Interviewer: The target is a bacterial IS110 family transposase: MKFYIKQHKYYCSIDLHTRSMYVCILDSKSQVKFHKNIKTSPDALMKAIKPYLDDLVVAHVLPALGSRFL

The starting nanobody, numbered sequentially, is: QVQLQESGGGLVQAGDSLRLSCAASGRTSSIGSMGWFRQAPGKEREFVAGILWRLGLSHYADFVKGRFTISRDNVKNTVYLQMNSLKPEDTAVYYCAAARESAFSRKPEKFDYWGQGTQVTVSS

Computed backbone of the complex, before any changes:
């Protein structure tokens, strides 16, 4: 779990696998805004996070493959 | 510490294109995201575009509407802003910024490091 220095509106965690990724988005009160397994692609991720782009931390969480997404 | 150096500003005519560069040096492994802001005379510094460093995902202010593109070169530790179809309203000092967090943010206070700015002037 990453240690966040600043307060943000939304926090996104990604459990990245070869063909799919679990994406979870929480607000600042730890309320779940999005929690789904989606296709591993930049377009799918951008679609999922689009409503939250105002202020969103994006973390890469283990047991992710450690691979670059793009 | 991270140092940011902008380049590529200048005087152009409406409709022209211009490419800004921002080279990062120092402790660049600490960079999680980078972005561009601009400030016109008498206005607040405003967000233009941002990019997540590792993921390469980008986002833009609404006024950009496809005219500008942010990109990165991880080998050179450099971020670019390609500005097409420039308008006189784009006249401003453009600032490169970097944050330690991998975040989409439009607020200047969320960025840890700043360049000196480069002037872009678009005449009609």
């Amino acid at each position: 779990m990453k240690f966040y220095i600043k307060q943000h509106k939304y926090y996104c965690s990604i459990d990245l696998h070869t063909r799919s990724m679990y994406v979870c988005i929480l607000d600042s009160k730890s309320q779940v805004k999005f929690h789904k397994n989606i296709k591993t692609s930049p377009d799918a991720l951008m679609k999922a996070i689009k409503p939250y782009l105002d202020d969103l931390v994006v973390a890469h969480v283990l047991p992710a493959l450690g691979s670059r997404f793009l | 510490q991270v140092q940011l150096q902008e380049s590529g500003g200048g005087l152009v005519q409406a409709g022209d294109s211009l490419r800004l560069s921002c080279a990062a040096s120092g402790r660049t492994s600490s960079i999680g995201s980078m972005g561009w802001f601009r400030q016109a005379p008498g206005k607040e510094r405003e967000f233009v575009a941002g990019i997540l460093w590792r993921l390469g995902l980008s986002h833009y202010a609404d006024f950009v509407k496809g005219r500008f593109t942010i990109s990165r070169d991880n080998v050179k530790n450099t971020v670019y802003l390609q500005m097409n179809s420039l308008k006189p309203e784009d006249t401003a000092v453009y600032y490169c910024a970097a944050a330690r967090e991998s975040a989409f943010s439009r607020k200047p206070e969320k960025f840890d490091y700043w360049g000196q700015g480069t002037q872009v002037t678009v005449s009609s």

Designer: Every structure and every change in binding here is predicted, not measured.

Interviewer: What is your verdict on L to M at position 55, in the binder's CDR2, where leucine rests against target F69?

Designer: Neutral; predicted binding is flat. Methionine keeps that contact and adds target I14, to no evident benefit.

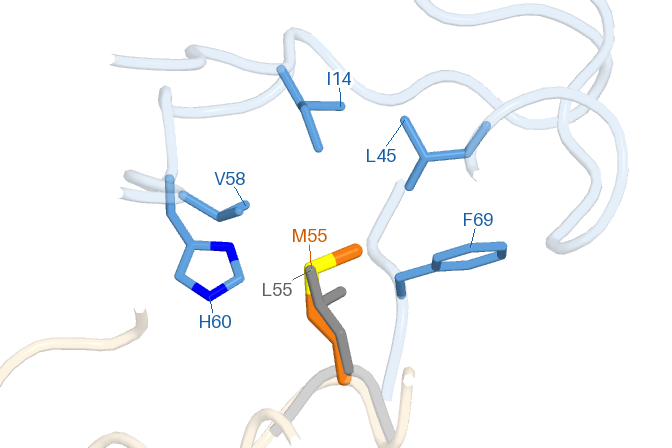
L to M at position 55 near target I14 and F69, with the old side chain gray, the new one orange and target residues blue. Here and below, any dashes link polar atoms that lie close in one sampled model; the discussion ignores those that don't recur across predictions.

Interviewer: In CDR3, K110 lies against target K6 and H8 and hydrogen-bonds to the Q7 backbone. Does K to R at position 110 gain or lose affinity?

Designer: Neither; predicted affinity is about unchanged. Arginine trades packing on target K6 for a salt bridge with D55. Either long, positive side chain seems to suit.

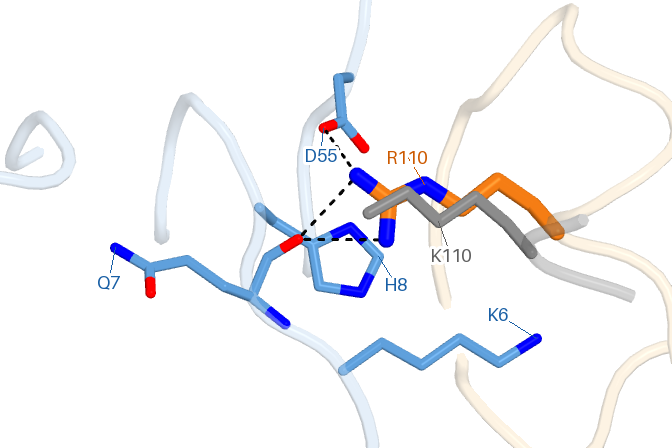
K to R at position 110, with target K6, Q7, H8 and D55.

Interviewer: A to V at position 103 replaces a CDR3 alanine touching target V57. True or false: this mutant and the working design bind about equally?

Designer: True, as modelled. Valine also reaches target H8, while its neighbour F104 loses target V58, so the changes may cancel.

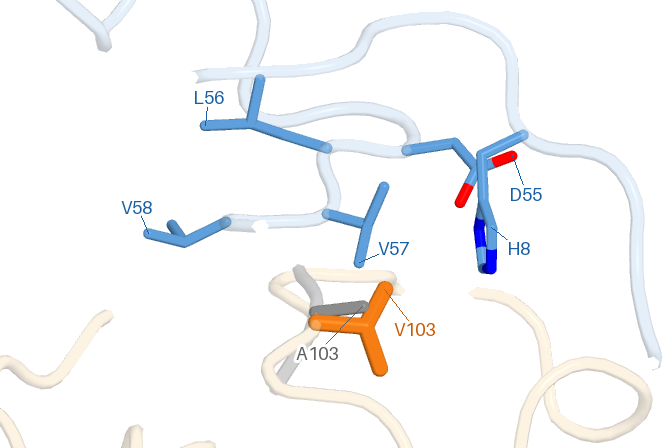
A to V at position 103, with target H8, V57 and V58.

Interviewer: Evaluate F to K at position 104. This CDR3 ring packs against target M46, I49, L53, L56 and V58, and its backbone bonds to L56.

Designer: Predicted affinity falls sharply, and no reliable binding arrangement emerges. Burying a charge in that hydrophobic patch is probably costly.

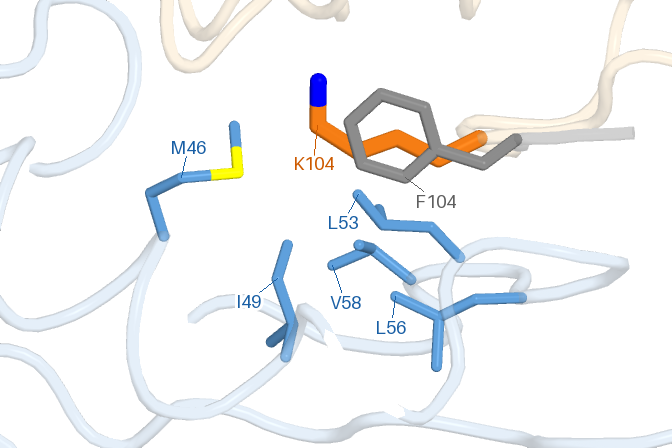
F to K at position 104, with target M46, I49, L53, L56 and V58.

Interviewer: Predict the consequence of S to M at position 105, where the CDR3 serine only grazes target D54 and D55.

Designer: Probably much stronger engagement, so this becomes the working design. Methionine packs against target H8, and binder K110 gains a backbone hydrogen bond to target K6. The longer side chain may help seat the loop.

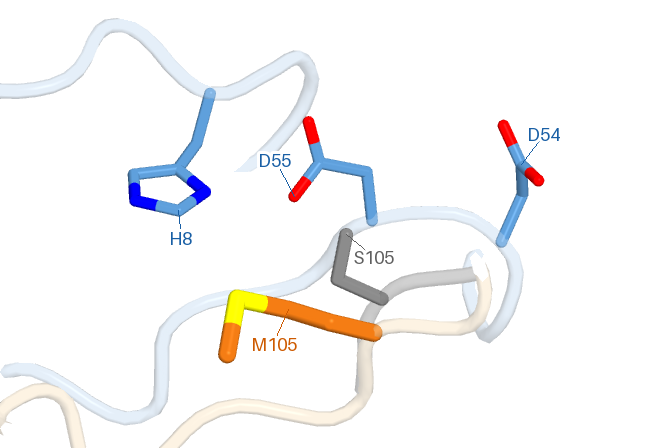
S to M at position 105, with target H8, D54 and D55.

Interviewer: Your verdict on S to R at position 102? That CDR3 serine pairs backbone to backbone with target V58.

Designer: Favourable; predicted binding goes up, and the edit stays. Arginine keeps the pairing, packs against V58 and adds another hydrogen bond to its backbone, which likely secures the loop on that strand.

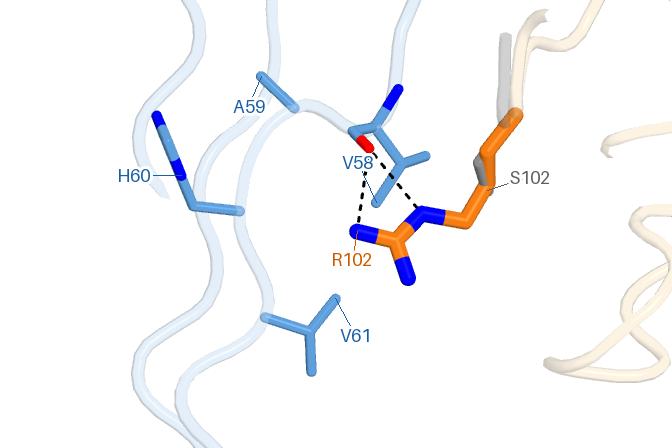
S to R at position 102, with target V58, A59 and H60.

Interviewer: Take A to V at position 103 with F to L at position 104, residues that touch target V57 and the hydrophobic patch respectively. Gain or loss?

Designer: A large predicted loss. Valine hardly meets the target, and leucine keeps L53 and L56 but misses M46, I49 and V58. Valine was tolerated earlier, so I suspect the missing ring, though leucine isn't isolated.

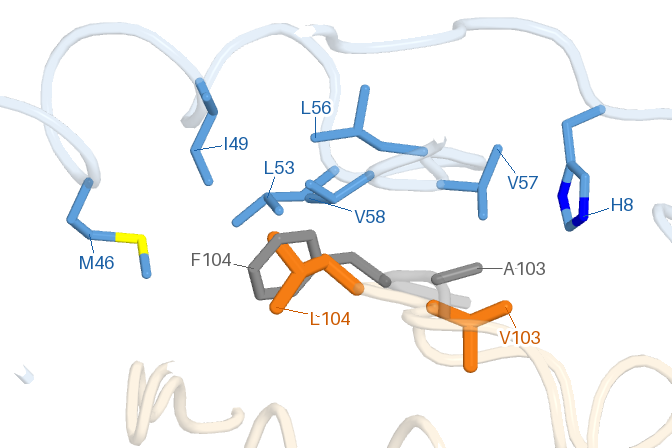
A to V at position 103 and F to L at position 104, with target M46, I49, L53 and V57.

Interviewer: Now E to I at position 101 joins F to L at position 104. The CDR3 glutamate touches target H8 and salt-bridges K6; the ring fills the patch. About equal binding, true or false?

Designer: False; the mutant is predicted to bind far worse. Isoleucine touches target Y4, H8 and V57 but cannot form the bridge, and leucine packs only on L53. Either edit could contribute.

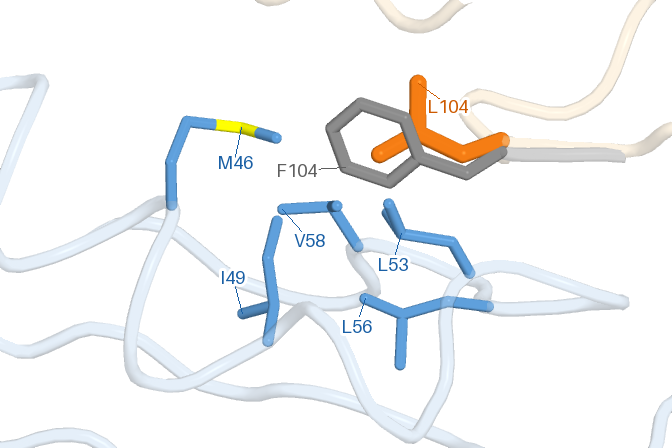
F to L at position 104, with target M46, I49, L53, L56 and V58.

Interviewer: Evaluate R to E at position 54 with L to M at position 55, both in CDR2. The arginine has no stable contact, and the leucine now just brushes target V58, V61 and L70.

Designer: Predicted affinity increases, and both edits are kept. Glutamate salt-bridges target R68 and hydrogen-bonds to S67, while methionine packs against V58, S67 and L70. An acid plausibly suits R68 better than another arginine, but the pair shares the credit.

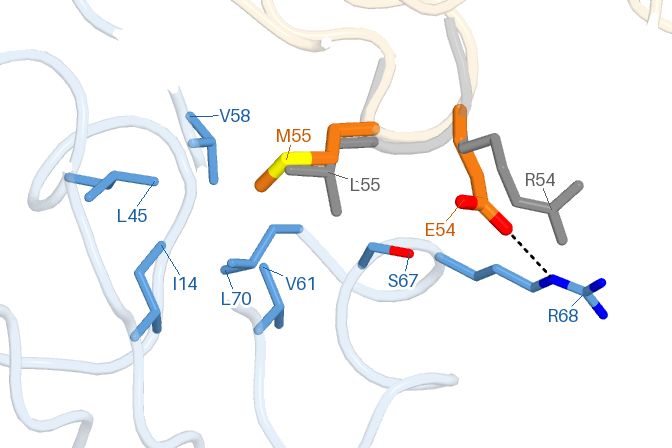
R to E at position 54 and L to M at position 55, with target V58, S67, R68 and L70.

Interviewer: What follows from S to A at position 58 with K to Y at position 110? The CDR2 serine skims target M46; the lysine bonds to the K6 and Q7 backbones and now salt-bridges D55.

Designer: Probably much weaker engagement. Alanine still only skims M46. Tyrosine packs on target H8 and D55 and hydrogen-bonds to D55, but gives up the salt bridge and the Q7 bond. This mutant alone cannot separate the edits.

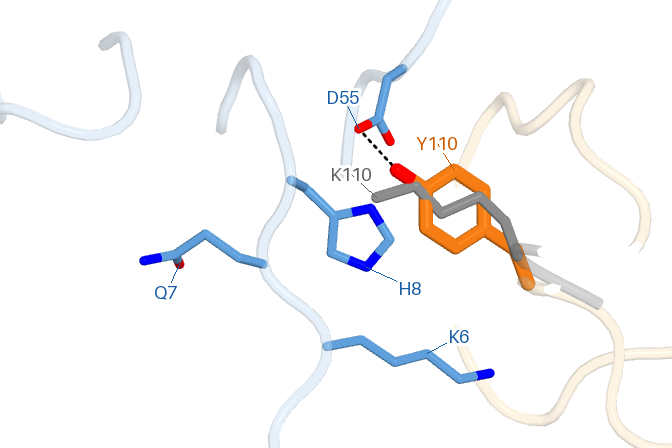
K to Y at position 110, with target K6, Q7, H8 and D55.

Interviewer: And your verdict on K to Y at position 110 alone, replacing that same bridging lysine?

Designer: Strongly unfavourable; predicted binding drops without the alanine too. Tyrosine again meets target H8 and D55, and both backbone bonds disappear. Since arginine was tolerated earlier, positive charge probably matters here.

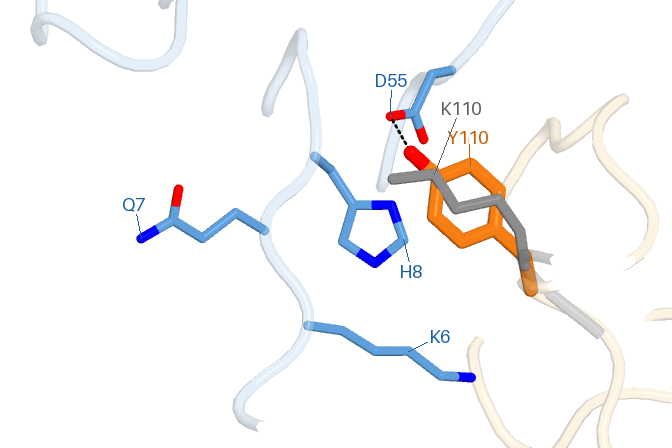
K to Y at position 110 alone, with target K6, Q7, H8 and D55.

Interviewer: Does E to T at position 101 gain or lose affinity? The glutamate touches target H8 and bridges to K6.

Designer: Neither, by prediction, so glutamate stays. Threonine packs on target V57, and binder D112 also loses its bridge to target K6. Those bridges appear dispensable, which casts more suspicion on L104 in the isoleucine mutant.

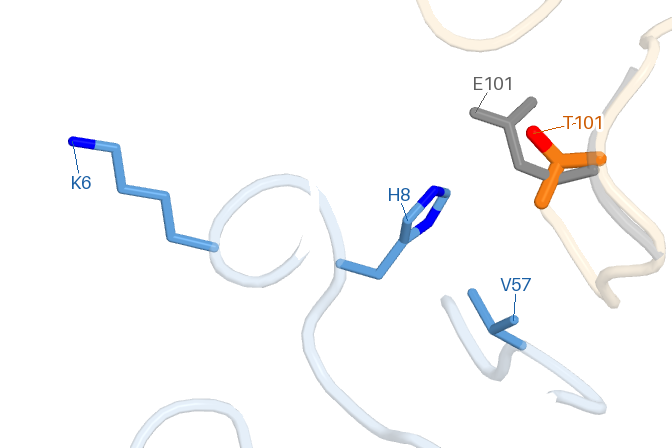
E to T at position 101, with target K6, H8 and V57.

Interviewer: R to S at position 102 replaces the arginine that packs on and bonds to target V58. About equal binding, true or false?

Designer: False; predicted binding is worse. Serine keeps only the backbone pairing, and binder E54 and M55 lose target S67. Arginine may therefore help position CDR2 as well.

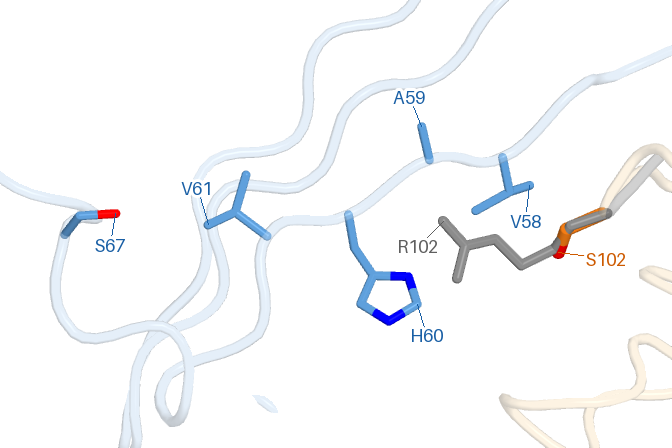
R to S at position 102, with target V58 and S67.

Interviewer: Evaluate M to L at position 55 with R to S at position 102. Methionine touches target V58, S67 and L70, and arginine holds V58.

Designer: Predicted affinity decreases greatly. Leucine makes only glancing contacts, serine keeps just the backbone pairing, and binder E54 loses target R68. The drop exceeds that of serine alone, suggesting methionine matters in this setting despite its neutral showing earlier.

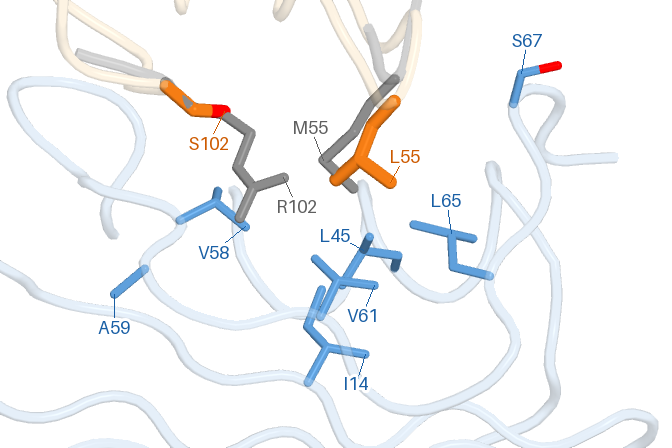
M to L at position 55 and R to S at position 102, with target V58, V61 and S67.

Interviewer: Predict the consequence of A to W at position 103, where alanine sits against target V57.

Designer: Probably far weaker engagement, with no dependable model of the complex. Valine fitted earlier, but tryptophan is likely too bulky between two residues whose backbones pair with the target's strand.

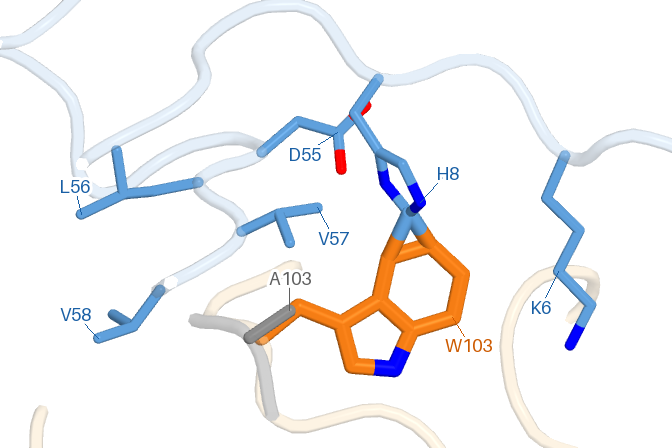
A to W at position 103, with target L56, V57 and V58.

Interviewer: Your verdict on L to Y at position 52 with R to F at position 102? The CDR2 leucine grazes target V58, which the arginine holds.

Designer: Very unfavourable; predicted binding goes down. Tyrosine packs on V58, but phenylalanine retains only the backbone pairing, and binder E54 loses target S67 and R68. Neither edit can be singled out.

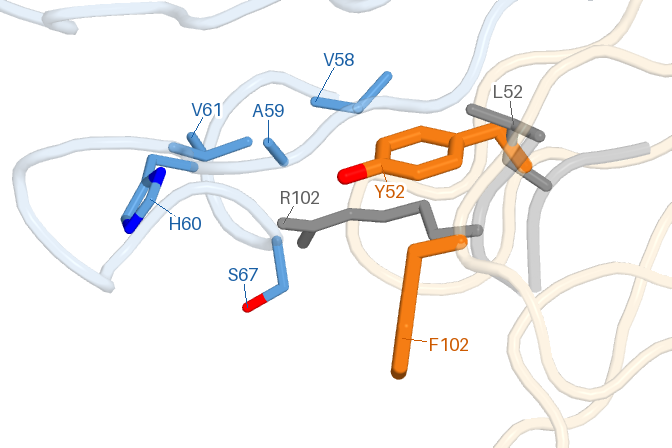
L to Y at position 52 and R to F at position 102, with target V58 and S67.

Interviewer: Consider H to I at position 59 with R to V at position 102. The CDR2 histidine lightly touches target L53, and the arginine bonds to V58. Gain or loss?

Designer: A large loss is predicted. Isoleucine packs on target L53 and valine on V58, yet the extra hydrogen bond goes, as do binder E54's contacts. Hydrophobic packing apparently fails to compensate, though the edits are confounded.

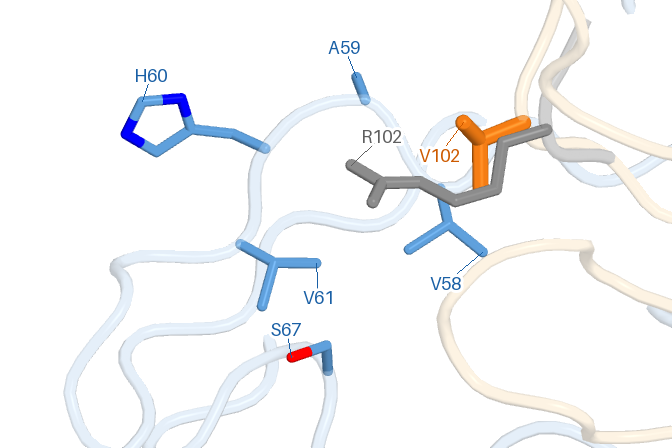
R to V at position 102, with target V58 and S67.

Interviewer: F to W at position 104 comes with M to T at position 105, replacing residues on the target's hydrophobic patch and H8. About equal binding, true or false?

Designer: False; the mutant is expected to bind worse. Tryptophan covers the patch, including V58, and threonine leaves target H8 to hydrogen-bond with D55. Binder E54 again loses its partners. Methionine's earlier benefit makes its removal a suspect, without clearing tryptophan.

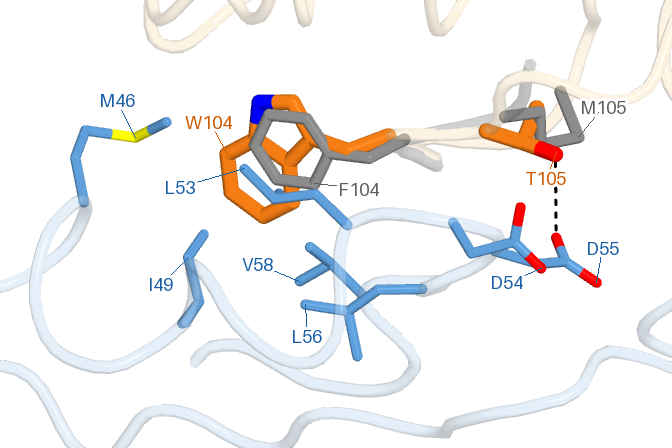
F to W at position 104 and M to T at position 105, with target M46, I49, L53 and D55.

Interviewer: Evaluate R to K at position 102, where arginine packs on target V58 and bonds to its backbone.

Designer: Predicted affinity decreases steeply. Lysine keeps only the backbone pairing, and binder E54 loses target R68. Charge alone seems insufficient; arginine's broad, hydrogen-bonding tip probably matters. The contacts don't explain why lysine fares worse than serine.

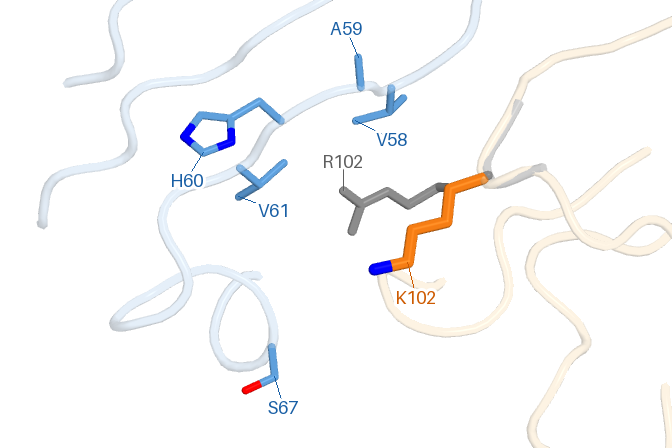
R to K at position 102, with target V58, A59 and H60.

Interviewer: Which design comes out best overall?

Designer: The one carrying E54, M55, R102 and M105, predicted to bind far better than the start: QVQLQESGGGLVQAGDSLRLSCAASGRTSSIGSMGWFRQAPGKEREFVAGILWEMGLSHYADFVKGRFTISRDNVKNTVYLQMNSLKPEDTAVYYCAAARERAFMRKPEKFDYWGQGTQVTVSS

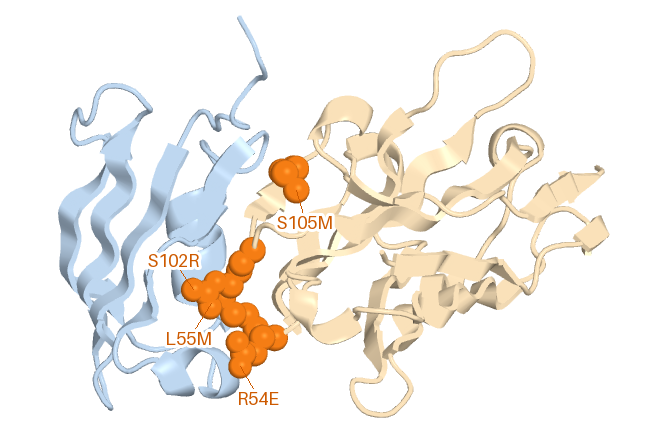
The final complex, with the target pale blue, the binder pale orange and side chains differing from the start as orange spheres.

Interviewer: What does this target want from a binder?

Designer: The predictions favour a CDR3 paired with the target's strand at L56 and V58. On the binder, that means arginine at 102, a small residue at 103, phenylalanine at 104 in the hydrophobic patch, methionine at 105 against target H8, and a positive side chain at 110 near target D55. Position 101 accepts glutamate or threonine.

In CDR2, they favour glutamate at 54 facing target R68, together with methionine at 55, while binder L57 rests against target P42 and M46. They argue against lysine and probably leucine at 104, tryptophan at 103, tyrosine at 110, and replacing R102, even with lysine.